Mutating an antibody Fv against a bacterial AraC/XylS-type protein

The target was a bacterial HTH AraC/XylS-type domain-containing protein, with the sequence: MNISMTHLDLLENKQDIPILALGIQKEILYRILMGEQGHRLRHIVSIGSTSYRISQSIEWLKKNFNHSFSIHALAEQVNMSASSFHQHFKTMTSTTPLQFQKQLRLQEARRLMFEERLDAATASFQVGYESPSQFNREYARLFGLPPLQDISKLHDLSNI

The starting antibody Fv, numbered sequentially along each chain, was: VH: EVQLLESGGGLVQPGGSLRLSCAVSGITISNENMNWVRQAPGKGLEWIGIIYYTGYAYYATWAKGRFTISRDNSKNTVYLQMNSLRAEDTAVYYCARDGVGYNGPDVIDLWGQGTLVTVSS VL: DIQMTQSPSSVSASVGDRVTITCQSSPSVSDGDISWYQQKPGKAPKLLIYENSNLESGVPSRFSGSGSGTDFTLTISSLQPEDFATYYCGGYSSYGIDMTFGGGTKVEIK

This is the structural model for those sequences.
């Protein structure tokens, strides 16, 4: 949470800080969906509603992101057709279940590398990647830098 | 409406250099990852590389060393610098937006009109 | 290093025909990363399908995508005059770091 709190402080004081702004926005959305506030948002909706069913699938993904999944199986688990599930998941989260899983994996890999000092290959494997090249590509797409450069930059920011 | 407009194409001699521009309107590129893709006349699509919102660029193996992608967020523009051009570099060059960050699919979702580069004596 | 093999390379068809285009990857594609693009002569490609089977906004429902692993299919259920174009699959393999396109399939009027 230390890096996330630092990023949040910067956002609150300096809306749209250029180099870190997009990375901070992605971190904030991830933390909202994963954290206590995401839990509170899920409790606001009526039990049995479509929004409640999507929030159940989000909770499942948070616990199982390091395994592959079937859209049909996940939709069935929350009593929805695959098409309805995909549509409402996208409406509620602004992304697809697959892309949401990728973000969960990549954020956890980032945490493992930064906080627990795992190397990129080990972190990528632990979060469910089979290929270090795929991990590096998808990591850079999300965070804008390859894993080692991103972790080095995060260490530099924490020394300020 | 988001638009991507490539420019800077034309006729160039072998061994020459050319810089292509991709002017973006309708969005700011400071949050966007942007691709370059080329298509030789009558041929298929060939990915050149991507520049991420941070300015970090990654290239196809064949493009490394000769092609450089850069961005200028103040001009809302992405560039492709091509050096040591050869006849086989003759193609239409497209800039294209990567899908919306972690919220969008990992695809190329918006393409420019393309600009033709002809490498010939 | 991924190879995307599209077949057929061309097909002649009439309006109303069902057209099927296949794309085979070597090695396999994980994570549902196959996309399909349509390109008309003199125009830029247009995204049709992402994540193997999801229609991009504004794409007619006669287009559908299916497949997983190594084998993927684009189907046009009832060909329309505006569908005569070249179609490309694109994606990343589990082992590839580059975006790779298939060789294309030209759909021509019979």
């Amino acid at each position: 949470m230390n890096i996330s709190m630092t990023h949040l402080d910067l956002l609150e004081n300096k809306q749209d800080i250029p180099i870190l702004a997009l990375g901070i926005q992605k971190e904030i959305l991830y933390r909202i969906l994963m954290g206590e506030q995401g839990h509170r948002l899920r409790h606001i909706v009526s039990i049995g509603s479509t929004s409640y069913r999507i929030s159940q699938s989000i909770e499942w993904l948070k616990k199982n992101f390091n395994h592959s999944f079937s859209i049909h199986a996940l939709a069935e688990q929350v009593n929805m057709s695959a098409s309805s599930f995909h549509q409402h998941f996208k409406t509620m989260t602004s992304t697809t279940p697959l892309q949401f899983q990728k973000q969960l994996r990549l954020q956890e890999a980032r945490r493992l590398m930064f906080e627990e000092r795992l190397d990129a290959a080990t972190a990528s494997f632990q979060v469910g990647y089979e290929s270090p090249s795929q991990f590096n590509r998808e990591y850079a797409r999300l965070f804008g830098l390859p894993p080692l450069q991103d972790i080095s930059k995060l260490h530099d920011l924490s020394n300020i | 409406e988001v638009q991507l407009l490539e420019s800077g194409g034309g006729l160039v001699q072998p061994g020459g250099s050319l810089r292509l521009s991709c002017a973006v309107s309708g969005i700011t590129i400071s949050n966007e990852n942007m691709n370059w893709v080329r298509q030789a006349p009558g041929k298929g699509l060939e990915w050149i590389g991507i520049i991420y919102y941070t300015g970090y660029a990654y290239y196809a193996t064949w493009a490394k060393g000769r092609f450089t992608i850069s961005r200028d967020n103040s001009k809302n523009t992405v560039y492709l610098q091509m050096n040591s051009l050869r006849a086989e570099d003759t193609a239409v060059y497209y800039c294209a937006r990567d899908g919306v960050g972690y919220n969008g699919p990992d695809v190329i979702d918006l393409w420019g009109q393309g600009t033709l580069v002809t490498v010939s004596s | 290093d991924i190879q995307m093999t599209q077949s057929p390379s061309s097909v002649s068809a009439s309006v109303g025909d069902r057209v099927t285009i296949t794309c085979q990857s070597s090695p396999s594609v994980s994570d549902g990363d196959i996309s399909w693009y349509q390109q008309k002569p003199g125009k830029a490609p247009k995204l049709l399908i992402y994540e193997n089977s999801n229609l991009e906004s504004g794409v007619p429902s006669r287009f559908s995508g299916s497949g997983s692993g190594t084998d993927f299919t684009l189907t046009i259920s009832s060909l329309q005059p505006e569908d005569f174009a070249t179609y490309y699959c694109g994606g990343y393999s589990s082992y590839g770091i580059d975006m790779t396109f298939g060789g294309g399939t030209k759909v021509e009027i019979k």

All structures, and all judgments of whether a mutation strengthened, weakened or preserved binding, were computed rather than measured.

The first trial changed heavy Pro105 to Phe in CDR-H3, where the proline's backbone hydrogen-bonded to target Arg141. Judged against the starting design, the first incumbent, the mutation diminished predicted binding and was dropped. The phenylalanine only grazed target Lys102 and Gln134, and the antibody shifted, losing contacts with target Leu145 and Ser131. Proline restricts the backbone, and it probably held this loop in a shape suited to Arg141.

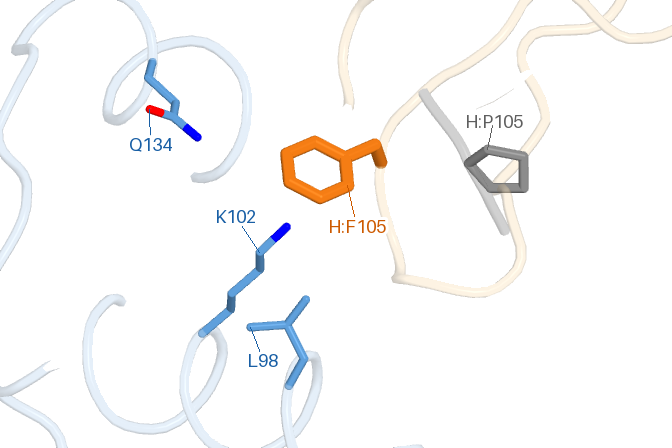
Heavy Pro105 to Phe near target Leu98, Lys102 and Gln134, with the old binder overlaid on the new pose, the old side chain gray, the new one orange and target residues blue. These views use one predicted model apiece and draw its polar contacts as dashes; the text follows the consensus of the predictions, so the two can differ.

The second trial changed light Tyr92 to Trp in CDR-L3, where the tyrosine lay against target Arg137. With this mutation introduced, binding was predicted to stay about the same, so the incumbent stood. Tryptophan lay against the same arginine, although heavy Thr54 lost touch with target Leu145. Either aromatic ring apparently gave the arginine an adequate surface.

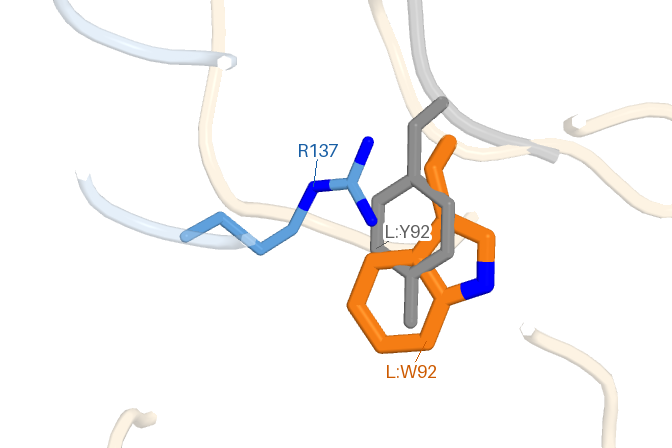
Light Tyr92 to Trp beside target Arg137.

Next came light Ser30 to Val in CDR-L1, replacing a serine that just brushed target Gln134. When this was applied, computed binding stayed flat, and serine was retained. Valine made only a glancing contact with target Ser131. The backbone hydrogen bond from light Ser94 to that serine disappeared, as did the contact of heavy Thr54 with target Leu145, suggesting that neither was essential.

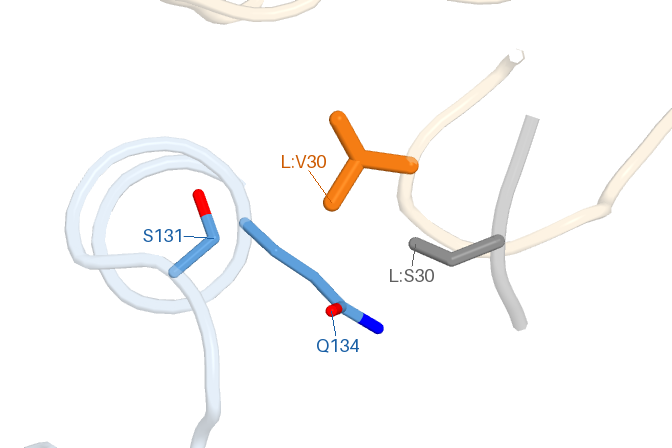
Light Ser30 to Val near target Ser131 and Gln134, with the old binder overlaid on the new pose.

Light Asp31 to Leu altered the neighboring residue, which had marginal contact with target Leu98. On evaluation, this variant was predicted to bind about as strongly as the incumbent, and it was not adopted. Leucine found no lasting partner on the target. A hydrophobic side chain generally helps by becoming buried, and this one seemed to have nothing to settle against.

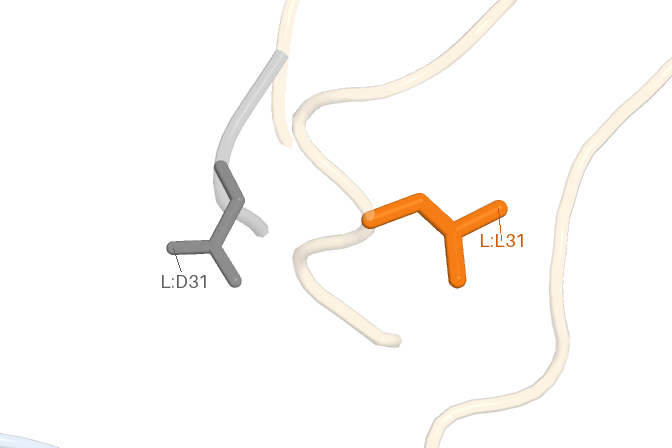
Light Asp31 to Leu, with the old binder overlaid on the new pose and no target residue close enough to draw.

Light Tyr92 to Asp exchanged the ring beside target Arg137 for a negative charge. The result was a predicted loss of affinity, so tyrosine stayed. The aspartate still lay against Arg137 and formed salt bridges with both it and target Arg141, while the backbone of light Ile97 gained a hydrogen bond to Arg137. However, the bridges from heavy Asp106 to target Arg141 and from light Asp33 to target Arg137 were lost. The new acid probably competed for arginines that already had partners, while giving up the broad surface that tyrosine or tryptophan supplied.

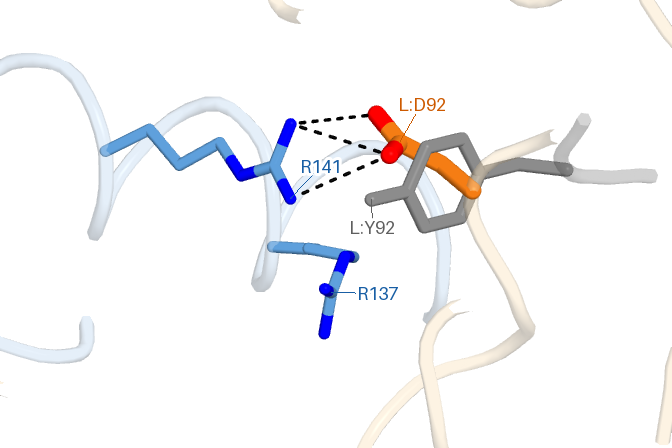
Light Tyr92 to Asp with target Arg137 and Arg141.

Heavy Thr54 to Trp changed a CDR-H2 residue that hydrogen-bonded to the backbone of target Gly144 and rested against both that glycine and Leu145. Following this mutation, the modelled complex showed greatly impaired binding, and the incumbent remained. No reliable binding arrangement emerged, so the new contacts were unknown. Tryptophan lacks threonine's hydroxyl and was plausibly too bulky to sit so near the target's backbone.

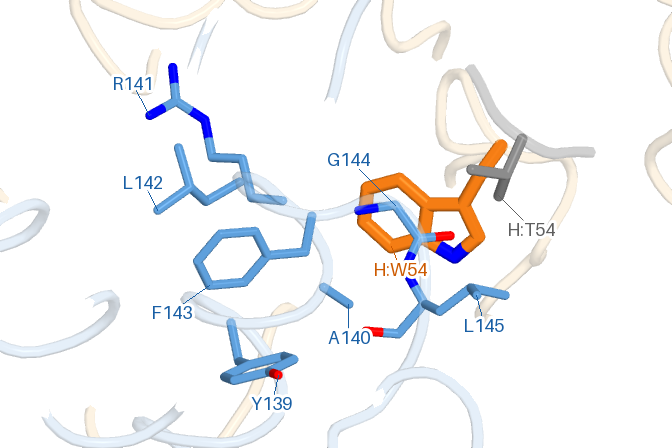
Heavy Thr54 to Trp overlaid on the earlier pose, beside target residues Tyr139 through Leu145.

Light Ser94 to Tyr enlarged a CDR-L3 residue whose backbone hydrogen-bonded to target Ser131. Compared with the incumbent, the variant had diminished predicted binding and was set aside. Tyrosine kept the same backbone bond and added no other, so the contacts did not explain the decline.

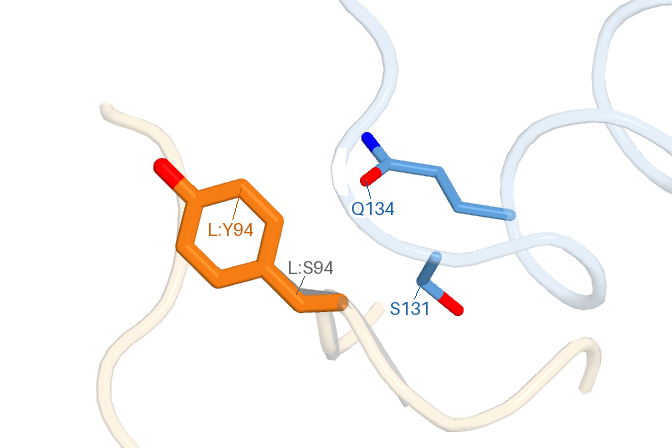
Light Ser94 to Tyr near target Ser131 and Gln134.

Heavy Tyr56 to Leu replaced a CDR-H2 ring that spanned target Leu145, Pro146 and Gln149. With leucine introduced, binding was expected to weaken, and tyrosine was kept. Leucine still met Leu145 and Pro146 but no longer reached Gln149. Hydrophobic character alone seemed insufficient, perhaps because a longer, flatter side chain covered more of this patch.

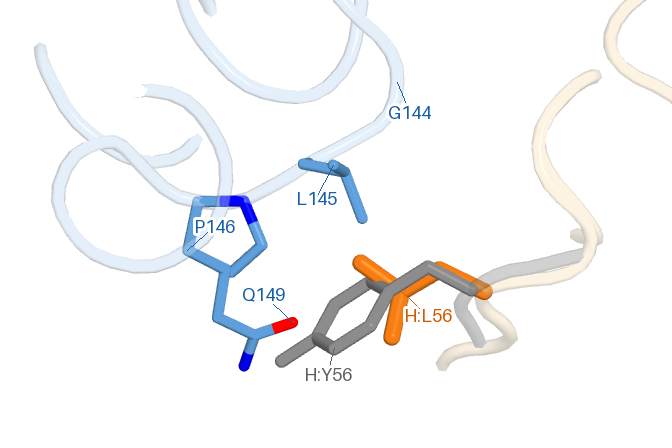
Heavy Tyr56 to Leu with target Gly144, Leu145, Pro146 and Gln149.

The ninth trial changed heavy Tyr53 to Thr, also in CDR-H2. The tyrosine contacted target Leu22, Phe143 and Gly144 and hydrogen-bonded to the backbone of target Leu142 and Phe143. Once the mutation was applied, predicted binding stayed level, leaving the incumbent in place. Threonine merely skimmed Gly144, while heavy Asp106 gained a salt bridge with target Lys102. That bridge may have compensated, or the tyrosine may have contributed less than its contacts suggested.

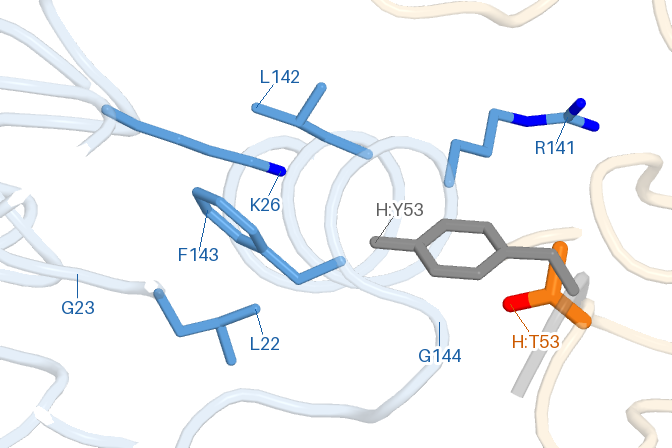
Heavy Tyr53 to Thr near target Leu22, Leu142, Phe143 and Gly144.

Heavy Tyr52 to Glu altered the adjacent ring, which rested on target Ala140, Arg141 and Gly144. When evaluated, this variant was predicted to bind far more weakly than the incumbent and was discarded. It could not be placed on the target with confidence. Although glutamate can pair with arginine, target Arg141 already had acidic partners in heavy Asp98 and Asp106. The mutation probably removed useful packing and put a charge where it was costly to bury.

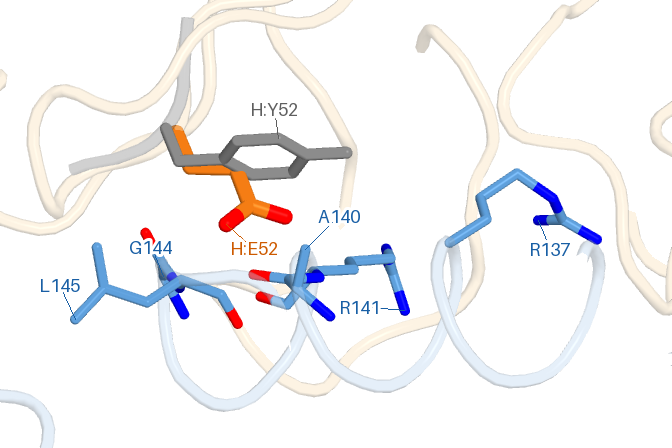
Heavy Tyr52 to Glu overlaid on the earlier pose, near target Ala140, Arg141 and Gly144.

Heavy Tyr56 to Arg returned to the ring covering target Leu145, Pro146 and Gln149. The variant showed a large loss of predicted affinity and was not retained. Its position on the target was uncertain. A flexible, charged side chain was presumably a poor match for the nonpolar leucine and proline, which would explain why the earlier leucine substitution had cost less.

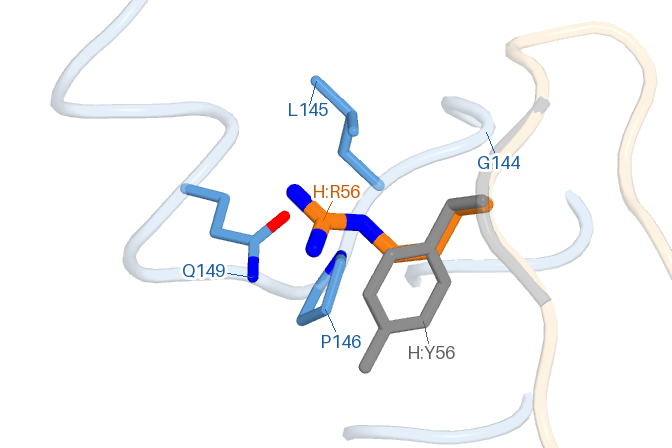
Heavy Tyr56 to Arg overlaid on the earlier pose, near target Leu145, Pro146 and Gln149.

Heavy Tyr53 to Trp enlarged the ring that touched target Leu22, Phe143 and Gly144 and bonded to the nearby target backbone. After this mutation, the complex showed essentially unchanged computed binding, and the incumbent stood. Tryptophan preserved the packing but not the hydrogen bonds. Together with the threonine result, this suggested that those bonds were dispensable and that the position accepted very different sizes.

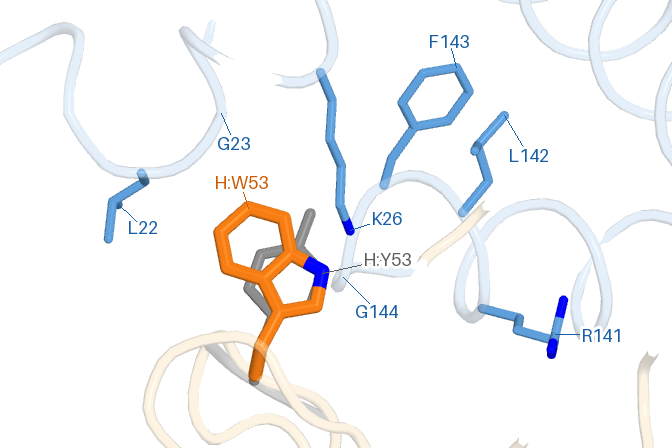
Heavy Tyr53 to Trp near target Leu22, Leu142, Phe143 and Gly144.

Heavy Tyr52 to Trp made the same substitution in the ring lying against target Ala140, Arg141 and Gly144. Judged against the incumbent, it sharply diminished predicted binding and was dropped. No dependable model of the complex resulted. Since glutamate had also fared badly, the site appeared to need tyrosine's particular size and shape, which a larger aromatic ring could not reproduce.

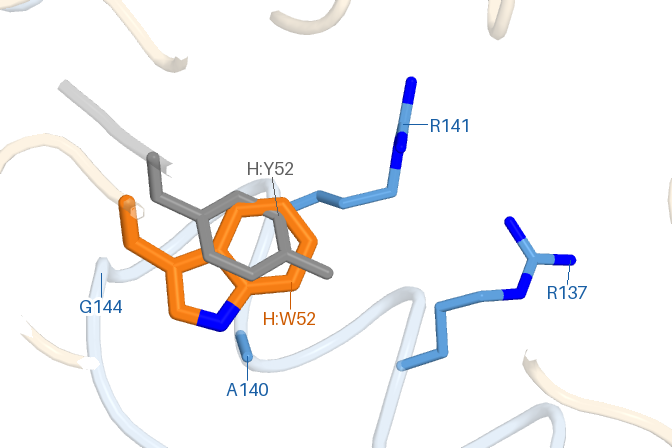
Heavy Tyr52 to Trp with target Arg137, Ala140, Arg141 and Gly144.

Heavy Asn33 to Asp changed a CDR-H1 residue that hydrogen-bonded to the backbone of target Arg141. With aspartate introduced, binding was predicted to weaken greatly, so asparagine remained. The variant had no trustworthy bound position. The two side chains are nearly identical in shape, but asparagine can donate a hydrogen bond to a backbone carbonyl, whereas charged aspartate cannot. Replacing that donor with a negative charge was the likely cause.

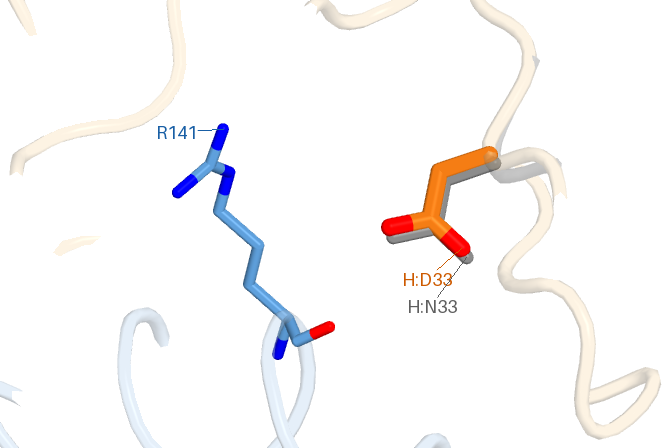
Heavy Asn33 to Asp overlaid on the earlier pose, beside target Arg141.

Light Ser30 to Met revisited the serine that lightly touched target Gln134. When this was applied, computed binding fell steeply, and the mutation was discarded. The complex could not be modelled with confidence, and serine's slight contact did not account for so large an effect. Because the compact valine had been tolerated, methionine's greater length may have disturbed the loop or crowded the target.

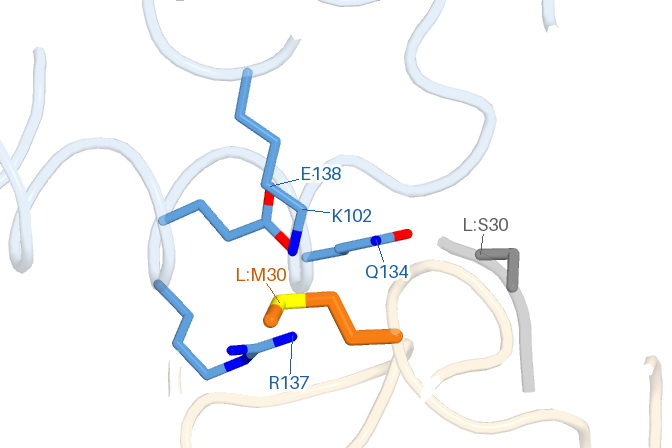
Light Ser30 to Met overlaid on the earlier pose, near target Lys102, Gln134, Arg137 and Glu138.

Light Ile97 to Met changed a CDR-L3 residue that sat against target Ser133. On evaluation, this variant was predicted to bind more strongly, and it became the new incumbent. Methionine lay against target Arg137 instead. Its unbranched, flexible side chain probably reached farther along the target helix, where the hydrocarbon stem of an arginine can offer a nonpolar surface.

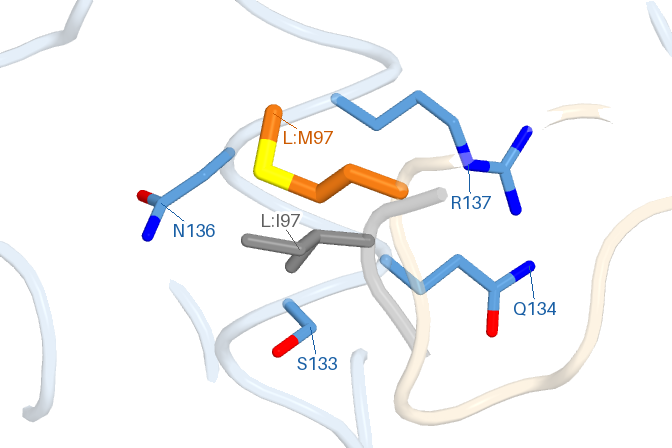
Light Ile97 to Met with target Ser133, Gln134, Asn136 and Arg137.

Light Asp33 to Gly, in CDR-L1, was made on the design carrying light Met97. In the starting design this aspartate had formed salt bridges with target Lys102 and Arg137 while lying near target Glu138, but in the incumbent it had no persistent target contact. Following the mutation, the complex showed improved predicted binding, and glycine was carried forward. Glycine made no persistent contact either. Elsewhere, heavy Tyr56 regained its contact with target Gln149, and heavy Tyr102 lost a backbone hydrogen bond to target Thr95. The benefit was therefore probably indirect, arising from the removal of an unpaired charge near other acids or from extra freedom in the loop.

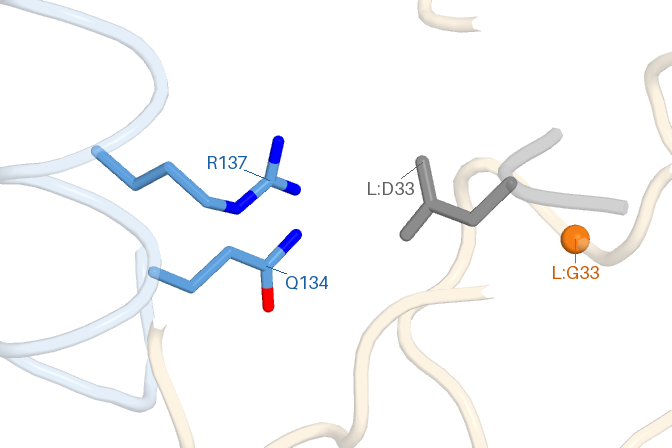
Light Asp33 to Gly near target Gln134 and Arg137.

The best design overall combined light Ile97 to Met with light Asp33 to Gly, and its predicted binding was far better than that of the start. Its sequence was: VH: EVQLLESGGGLVQPGGSLRLSCAVSGITISNENMNWVRQAPGKGLEWIGIIYYTGYAYYATWAKGRFTISRDNSKNTVYLQMNSLRAEDTAVYYCARDGVGYNGPDVIDLWGQGTLVTVSS VL: DIQMTQSPSSVSASVGDRVTITCQSSPSVSDGGISWYQQKPGKAPKLLIYENSNLESGVPSRFSGSGSGTDFTLTISSLQPEDFATYYCGGYSSYGMDMTFGGGTKVEIK

In its confidently modelled interface, light Met97 lay across target Ser133, Asn136 and Arg137. Light Asp31 now formed a salt bridge with target Lys102 and a hydrogen bond with target Gln134, and heavy Tyr102 rested against target Lys26 and Leu29.

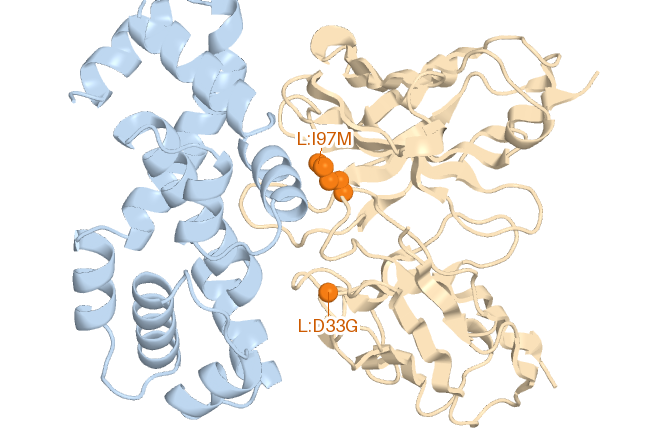
The whole final complex, with the target pale blue, the binder pale orange and the side chains that differ from the start as orange spheres.

Taken together, the predictions favored a binder organized around target Arg137, Arg141 and the loop from Gly144 to Pro146. On the heavy chain, they favored a neutral hydrogen-bond donor at Asn33, tyrosine rings at positions 52 and 56, a small polar side chain at Thr54 and a rigid Pro105. Heavy Asp98 and Asp106 supplied the countercharge for the arginines, although neither was tested by mutation. On the light chain, the preferences were an aromatic ring at position 92, serine over tyrosine at 94, a flexible methionine at 97 and, alongside that methionine, glycine at 33.

Heavy Tyr53 tolerated substitution, as did light Asp31 before it acquired its final contacts. The predictions disfavored extra acids around the already paired target arginines, tryptophan at heavy 52 or 54, leucine or arginine at heavy 56, and a long side chain such as methionine at light 30.